Interviewer: This site mixes greasy methionines, acidic side chains and a strand with backbone groups available for hydrogen bonding, and a binder has to accommodate them all. The target is a DUF5678 domain-containing protein from Oscillatoriales, and the binder is a nanobody, numbered sequentially rather than by an antibody scheme.

The target sequence is: MINTSETHFNPRLGKVFPGREPNPEEIEKVEAEMQALMKRCDEIFEAAKPKLIDDYYDWYMVIEPESGDYFIDKDDKVAIQKAREKHQDTWCAVYGINETGACCRV

The starting nanobody is: EVQLVESGGGVVQPGGSLRLSCAASGSSVSENSMAWYRQAPGKQRELVALILSTGGTFSADSVKGRFTISRVNAKDTVYLQMNSLRPEDTALYYCYMLDAEGGLFRRYWGQGTLVTVSS

Predicted starting complex, target first:
């Protein structure tokens, strides 16, 4: 269930729409906000990558874009847990520490 | 688990056309942002085209007017129509999905499909 009356399928959307589907403009605004957060995370990832990639190749990095904090571990669940201990309800991005940042490899 | 499988690459003459396909499984193309990236030998991977979950699209300046991203939600498939191909378009083309569920952003990449534009 997406919501109590309409939080979207995106937890950041956490907006409660009183018994209606969000209109296309509302969805587009939230998606643009998501893209901006991902761009912020990409900047943090690219800045950290040169320091980490040689020693922690294919470990996971979880980034919280509002604070700029990041957390690493071999296990993505552990890295996520570290992030959630400090940032309980904010968006976080999950990266693989590799050339592309791919979270899951084929 | 999310998987992205590209197809449609090949060898084509300059000025020709190709249509790339990306079939998604394990997540829906309608709820996520989808994109195509490419990487030519010796270069960094670059964004080619992006489609938002709302249907809004973006194309890189280098391909604007020649490449069109689209999707068919019922097939969970994203397409890249490439027209007026040039040798500079030669690259490995990757499908990309941004999945944003549970307050976590995850990126998924396909293995790539090779496009070679040569006479």
């Amino acid at each position: 269930m997406i919501n109590t009356s309409e939080t979207h399928f995106n937890p950041r959307l956490g907006k409660v729409f009183p018994g209606r589907e969000p209109n296309p403009e509302e969805i587009e605004k939230v998606e643009a906000e998501m893209q901006a957060l991902m761009k912020r995370c990409d900047e943090i990832f690219e800045a950290a990558k040169p320091k980490l990639i040689d020693d922690y190749y294919d470990w996971y990095m979880v980034i919280e874009p509002e604070s700029g904090d990041y957390f690493i571990d071999k296990d993505d669940k552990v890295a996520i847990q570290k992030a959630r201990e400090k940032h309980q309800d904010t968006w976080c991005a999950v990266y693989g520490i590799n050339e592309t940042g791919a979270c899951c490899r084929v | 688990e999310v998987q992205l499988v590209e197809s449609g690459g090949g060898v084509v003459q300059p000025g020709g056309s190709l249509r790339l396909s990306c079939a998604a499984s394990g997540s829906s193309v309608s709820e996520n942002s989808m994109a195509w990236y490419r990487q030519a030998p010796g270069k960094q991977r670059e964004l080619v085209a992006l489609i938002l979950s709302t249907g809004g699209t973006f194309s890189a300046d280098s391909v604007k007017g020649r490449f069109t991203i689209s999707r068919v939600n019922a097939k969970d498939t994203v397409y890249l129509q490439m027209n007026s191909l040039r040798p500079e378009d030669t690259a490995l083309y990757y499908c990309y999905m941004l999945d944003a569920e549970g307050g976590l952003f995850r990126r998924y990449w396909g293995q790539g499909t090779l496009v070679t534009v040569s006479s």

Designer: All structures and outcomes here are computed rather than measured, reflecting how a structure prediction rates each variant's interface. Each step mutates the parent sequence, meaning the best binder so far.

Interviewer: The first step is Phe105Leu, in the binder's CDR3 loop. The ring lies against target Met34, Leu37, Met38, Trp91 and Ala93. How does the variant compare?

Designer: It is predicted to bind far better and becomes the parent sequence. Leucine keeps those contacts except Leu37, and its backbone still pairs with target Cys92 and Val94. Its shape probably suits this hydrophobic pocket better.

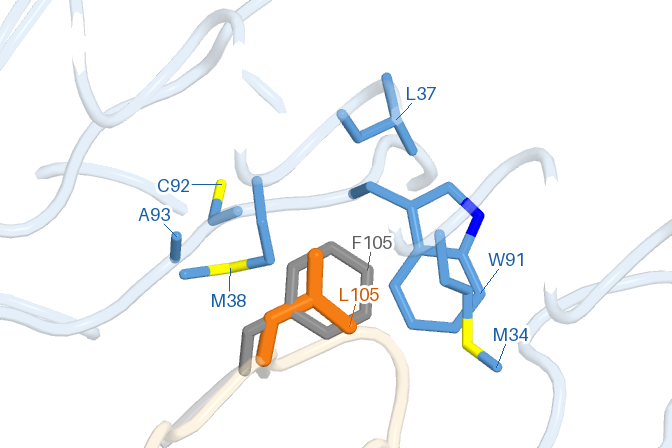
Phe105Leu beside target Met34, Met38 and Trp91, with the old side chain gray, the new orange and target residues blue. Throughout, dashed lines are the polar contacts of just the one model drawn; the discussion ignores those that don't recur across predictions.

Interviewer: Binder Tyr108, in CDR3, touches target Cys104. Does Tyr108Ile sacrifice binding strength?

Designer: Yes, predicted strength falls. Isoleucine makes no lasting contact, perhaps because it lacks the ring's reach.

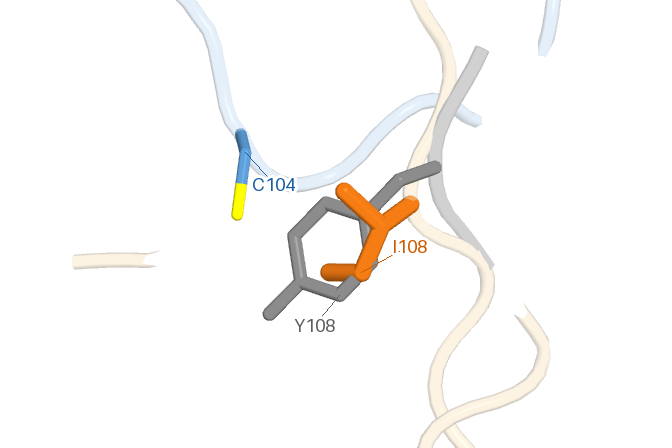
Tyr108Ile beside target Cys104.

Interviewer: CDR3's Arg107 rests on target Met38 and forms a salt bridge with Asp42. Would Arg107His make the complex more or less stable?

Designer: Far less stable, in the prediction. No reliable pose emerges, so I can only infer that the shorter, mostly neutral histidine cannot replace the bridge.

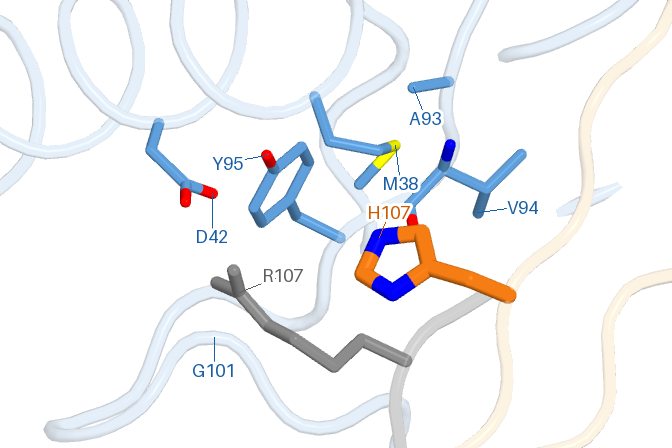
Arg107His near target Met38, Asp42 and Tyr95.

Interviewer: With Arg107Asn replacing that same arginine, which way does binding move?

Designer: Predicted binding moves downward. Asparagine still touches target Met38 and adds a backbone hydrogen bond to Cys103, which apparently cannot offset the missing charge pair.

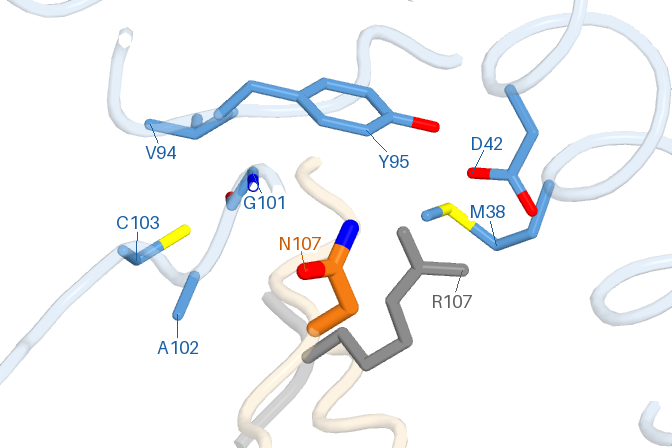
Arg107Asn near target Met38, Asp42 and Cys103.

Interviewer: Leu105Thr changes the residue in the target's methionine-lined pocket. Is that a gain or a loss?

Designer: A large predicted loss, with no trustworthy pose. Threonine is probably too small and polar for those surroundings.

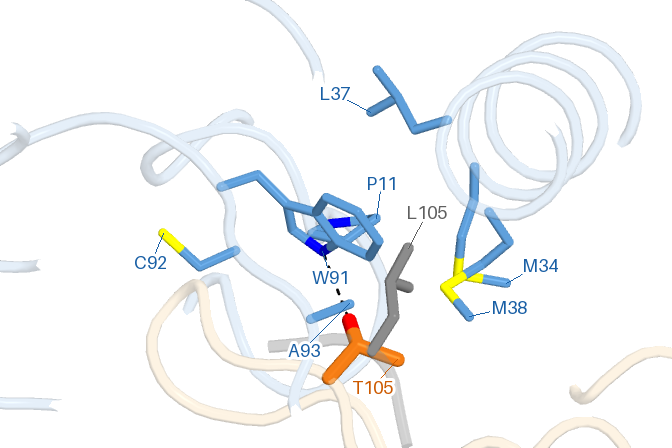
Leu105Thr among target Met34, Met38 and Trp91.

Interviewer: Thr54Ser comes with Glu101Val. CDR2's Thr54 contacts target Pro24 and Ile27, while CDR3's Glu101 grazes Pro11 and Arg12. Is the pair deleterious?

Designer: No, it is predicted to be neutral, and the parent sequence stays. Serine keeps target Ile27 and valine brushes Arg12, suggesting that little of importance changes.

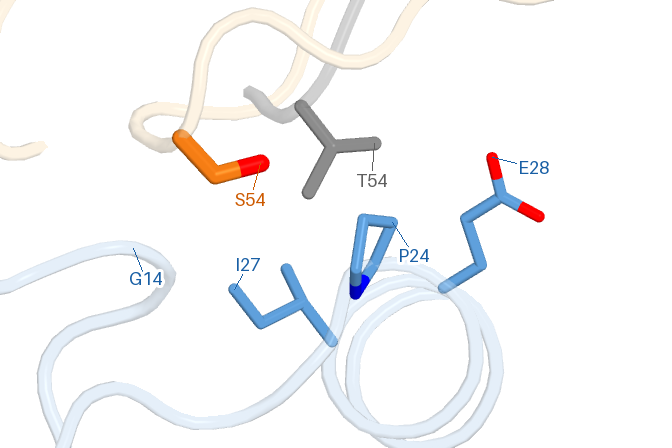
Thr54Ser near target Pro24, Ile27 and Glu28.

Interviewer: CDR3's Leu98 sits against target Met34 and Met38. How does Leu98Trp compare with the parent sequence?

Designer: Its modelled binding is far worse. Tryptophan reaches both methionines, but the binder shifts, and its Ser33 and Leu52 lose target Glu31. The ring seems too bulky for the original arrangement.

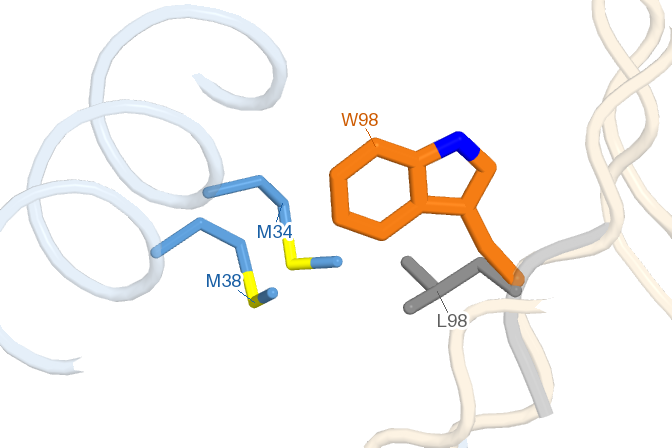
Leu98Trp beside target Met34 and Met38, with the old binder laid onto the new pose.

Interviewer: CDR1's Ser33 hydrogen-bonds to target Glu31, and CDR2's Gly56 just reaches Glu28. Do Ser33Thr and Gly56Ser together sacrifice strength?

Designer: No, predicted strength improves, and both carry forward. Threonine keeps the bond to target Glu31, and the new serine adds one to Glu28. A hydroxyl suits a carboxylate partner, but neither mutation can be credited alone.

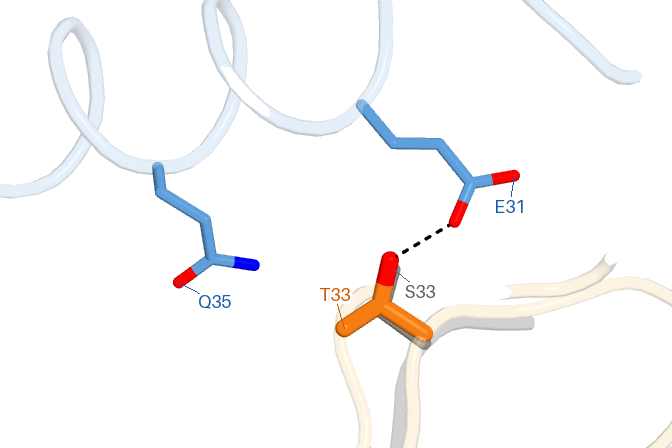
Ser33Thr beside target Glu31 and Gln35.

Interviewer: CDR2's Leu52 leans on target Glu28 and Glu31. CDR3's Arg106 touches target Val94 and forms a salt bridge with Asp76. Would Leu52Asn with Arg106Leu make the complex more or less stable?

Designer: Less stable, as computed. Leucine keeps target Val94 but cannot bridge to Asp76, and asparagine only skims the glutamates. Either loss could be responsible.

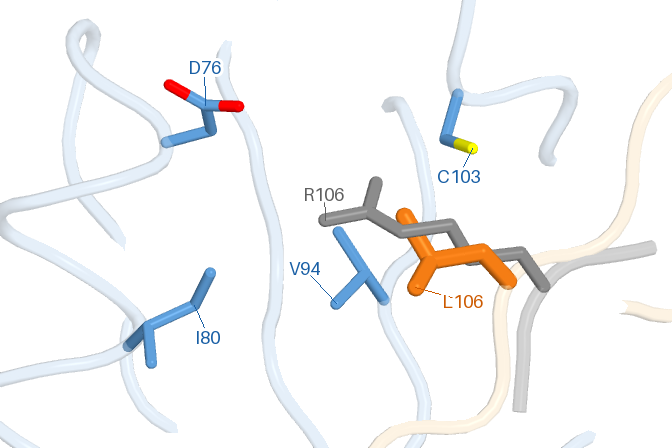
Arg106Leu near target Asp76, Ile80 and Val94.

Interviewer: Leu52Lys with Leu105Gly replaces both the leucine beside those glutamates and the one in the pocket. Which way does binding go?

Designer: Sharply downward, in the prediction. Lysine gains a salt bridge with target Glu28, while glycine retains only the backbone pairing. The emptied pocket plausibly outweighs the new bridge, though this step cannot separate them.

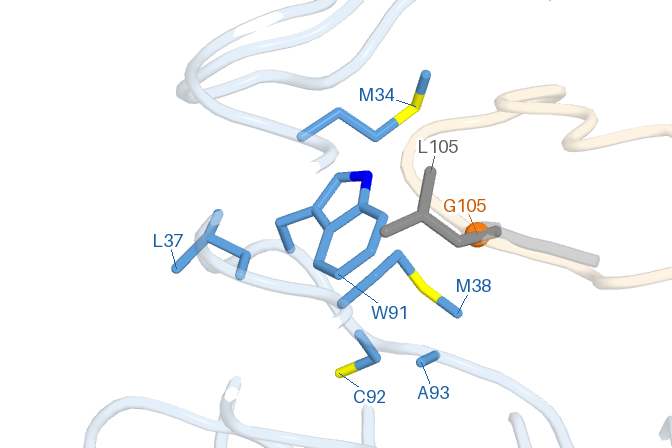
Leu105Gly among target Met34, Met38 and Trp91.

Interviewer: Is Leu105Val alone, in the same pocket, a gain or a loss?

Designer: A large predicted loss. Valine misses target Met34, the pose changes, and binder Ser53 loses its bonds to target Glu31. Being hydrophobic is apparently insufficient without leucine's length.

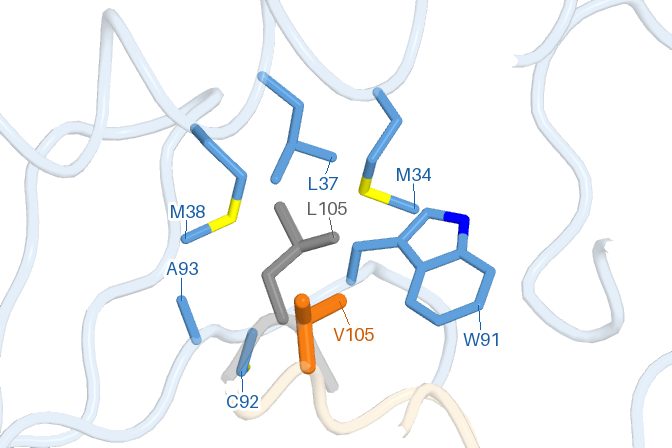
Leu105Val among target Met34, Met38 and Ala93.

Interviewer: And is Leu105Trp deleterious there?

Designer: Yes, severely so in the model. Tryptophan touches target Leu37 but loses Met34, and the binder moves, with its Thr33 and Leu52 losing their glutamate contacts. The ring probably overfills the pocket.

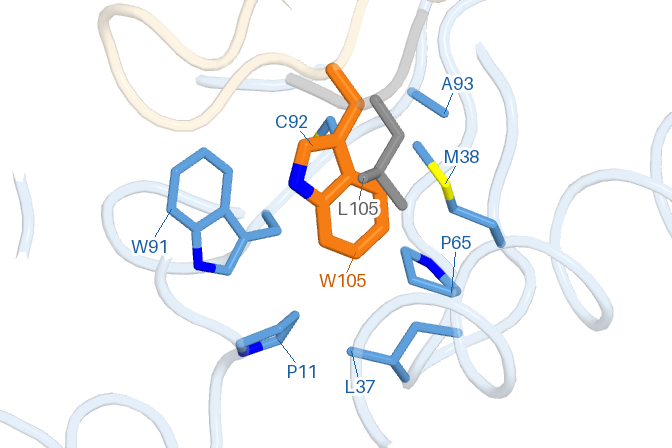
Leu105Trp among target Leu37, Met38 and Trp91.

Interviewer: Arg107Phe replaces the partner of target Met38 and Asp42. How does it compare with the parent sequence?

Designer: It is expected to bind far worse. The salt bridge disappears, and phenylalanine takes up target Trp91, Ala93 and the backbone pairing normally held by binder Leu105. That suggests the loop slips along the strand to bury the ring.

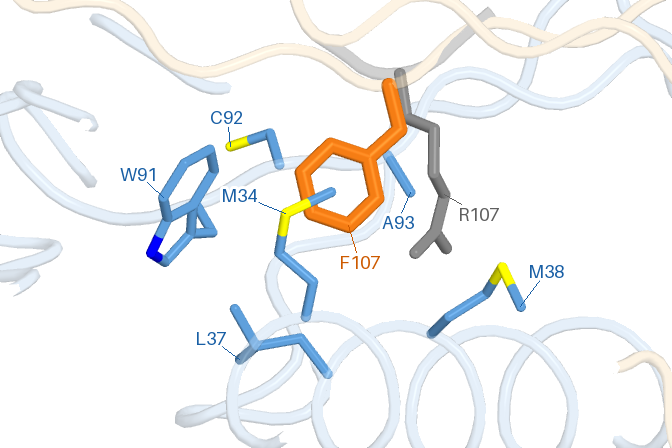
Arg107Phe near target Trp91, Cys92 and Ala93, with the old binder laid onto the new pose.

Interviewer: CDR3's Asp99 has no consistent contact with the target. Does Asp99Arg sacrifice strength?

Designer: No, computed strength improves, and the mutation joins the parent sequence. Arginine has no consistent contact either, although binder Glu31 gains a backbone hydrogen bond to target Arg12. The contacts do not clearly explain the gain.

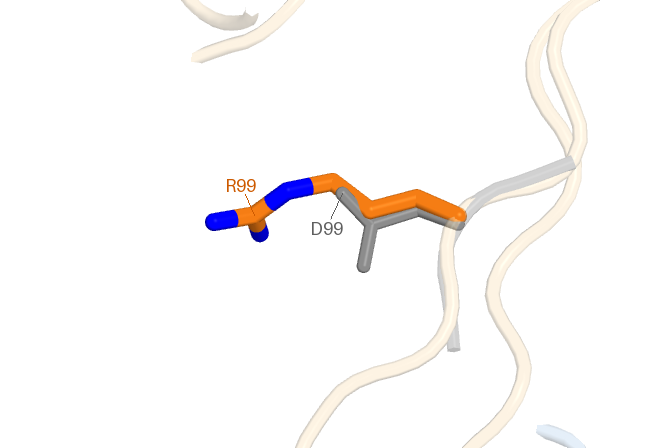
Asp99Arg, with no target residue close enough to be drawn.

Interviewer: CDR3's Gly102 bonds through its backbone to target Pro11 and Arg84. Would Gly102Leu make the complex more or less stable?

Designer: About equally stable by prediction, so glycine stays. Leucine keeps both bonds and settles against target Phe9 and Pro11, so extra contact need not bring a benefit.

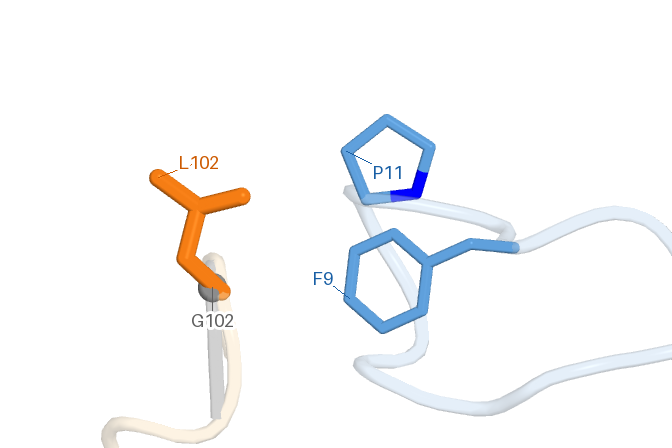
Gly102Leu beside target Phe9 and Pro11.

Interviewer: Arg107Tyr again changes the residue paired with target Asp42. In which direction does binding move?

Designer: Steeply downward, as modelled. Tyrosine touches target Met38 and Tyr95 in an altered pose, without the salt bridge. As with the other replacements here, the missing positive charge is the likely cause.

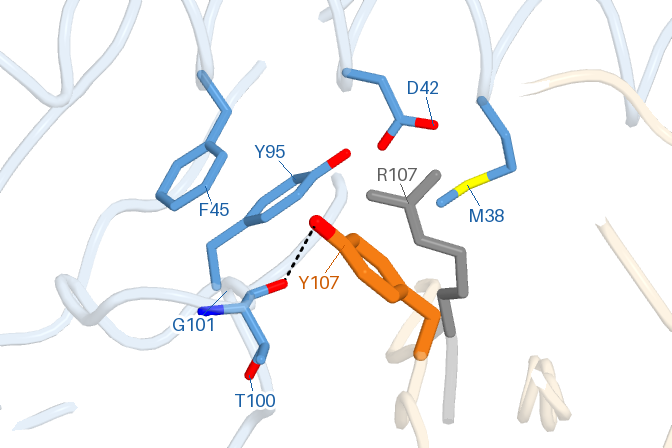
Arg107Tyr near target Met38, Asp42 and Tyr95.

Interviewer: Binder Leu105 now touches target Leu37 along with the rest of the pocket. Is Leu105Phe a gain or a loss in this background?

Designer: A large predicted loss. Phenylalanine touches the same residues, but binder Thr33 and Tyr96 lose hydrogen bonds to target Glu31 and Gln35, respectively. Accommodating the ring may strain the neighboring interface.

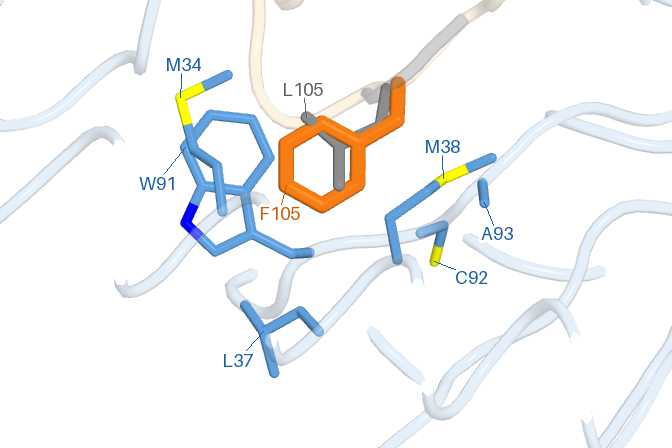
Leu105Phe among target Met34, Leu37 and Met38.

Interviewer: Binder Leu98 now lies against target Met34, Gln35 and Met38. Is Leu98Gly deleterious?

Designer: Yes, predicted binding drops greatly. Glycine holds none of those contacts, and hydrogen bonds from binder Thr33, Tyr96 and Gly102 also go. Leucine probably both covers the methionines and steadies its neighbors.

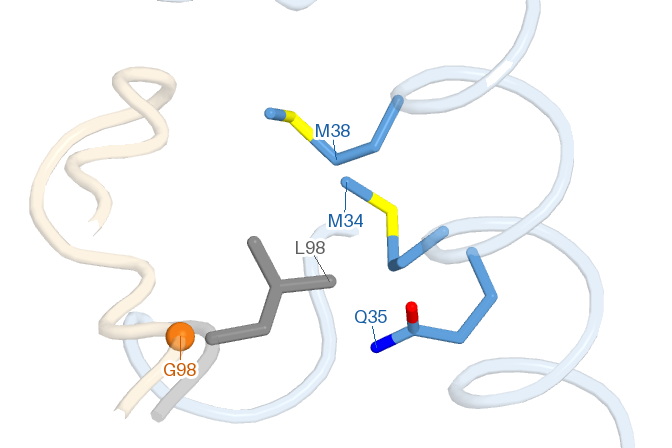
Leu98Gly beside target Met34, Gln35 and Met38.

Interviewer: CDR3's Gly103 makes backbone hydrogen bonds to target Arg84 and Cys92. How does Gly103Arg compare with the parent sequence?

Designer: It is predicted to bind better and is kept. Arginine preserves both bonds, lies along target Gly14, Thr90 and Trp91, and hydrogen-bonds to the backbones of Gly14 and Asp89. Its long side chain seems to help by reaching otherwise unused backbone oxygens.

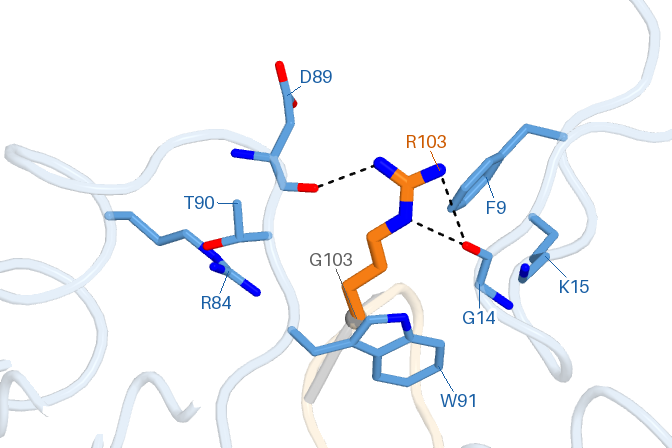
Gly103Arg near target Gly14, Asp89, Thr90 and Trp91.

Interviewer: Which design is best overall?

Designer: The one carrying Ser33Thr, Gly56Ser, Asp99Arg, Gly103Arg and Phe105Leu. It is predicted to bind far better than the start, with a confidently modelled interface.

Its sequence is: EVQLVESGGGVVQPGGSLRLSCAASGSSVSENTMAWYRQAPGKQRELVALILSTGSTFSADSVKGRFTISRVNAKDTVYLQMNSLRPEDTALYYCYMLRAEGRLLRRYWGQGTLVTVSS

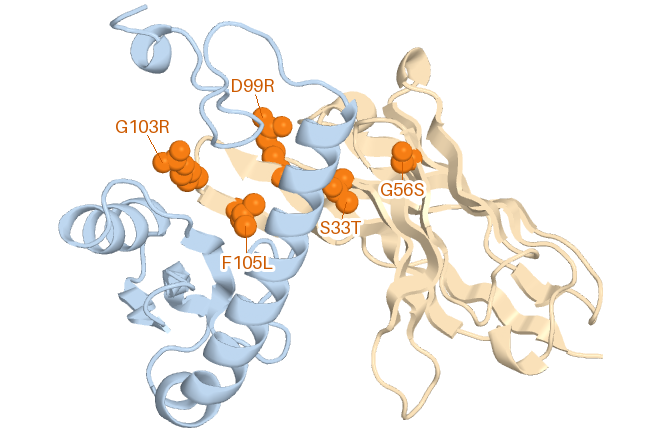
The final complex, with the target pale blue, the binder pale orange and side chains that differ from the start as orange spheres.

Interviewer: What does this target want from a binder?

Designer: The predictions favor a CDR3 that pairs its backbone with target Cys92 and Val94 and places leucines at binder positions 98 and 105 against the methionines. Every smaller or aromatic replacement of those leucines fares much worse. They also favor binder Arg107 opposite target Asp42, Tyr108 over isoleucine, and arginines at 103 and 99, the latter for unclear reasons.

Around that core, the preferred design offers hydroxyls from binder Thr33, Ser53, Thr54 and Ser56 to the target's glutamates. It also retains binder Leu52 and the Arg106 salt bridge, though the evidence for those comes from paired mutations. Binder positions 54, 101 and 102 tolerate the changes tried. The things to avoid are emptying or overfilling the hydrophobic contacts and giving up the charge at binder position 107.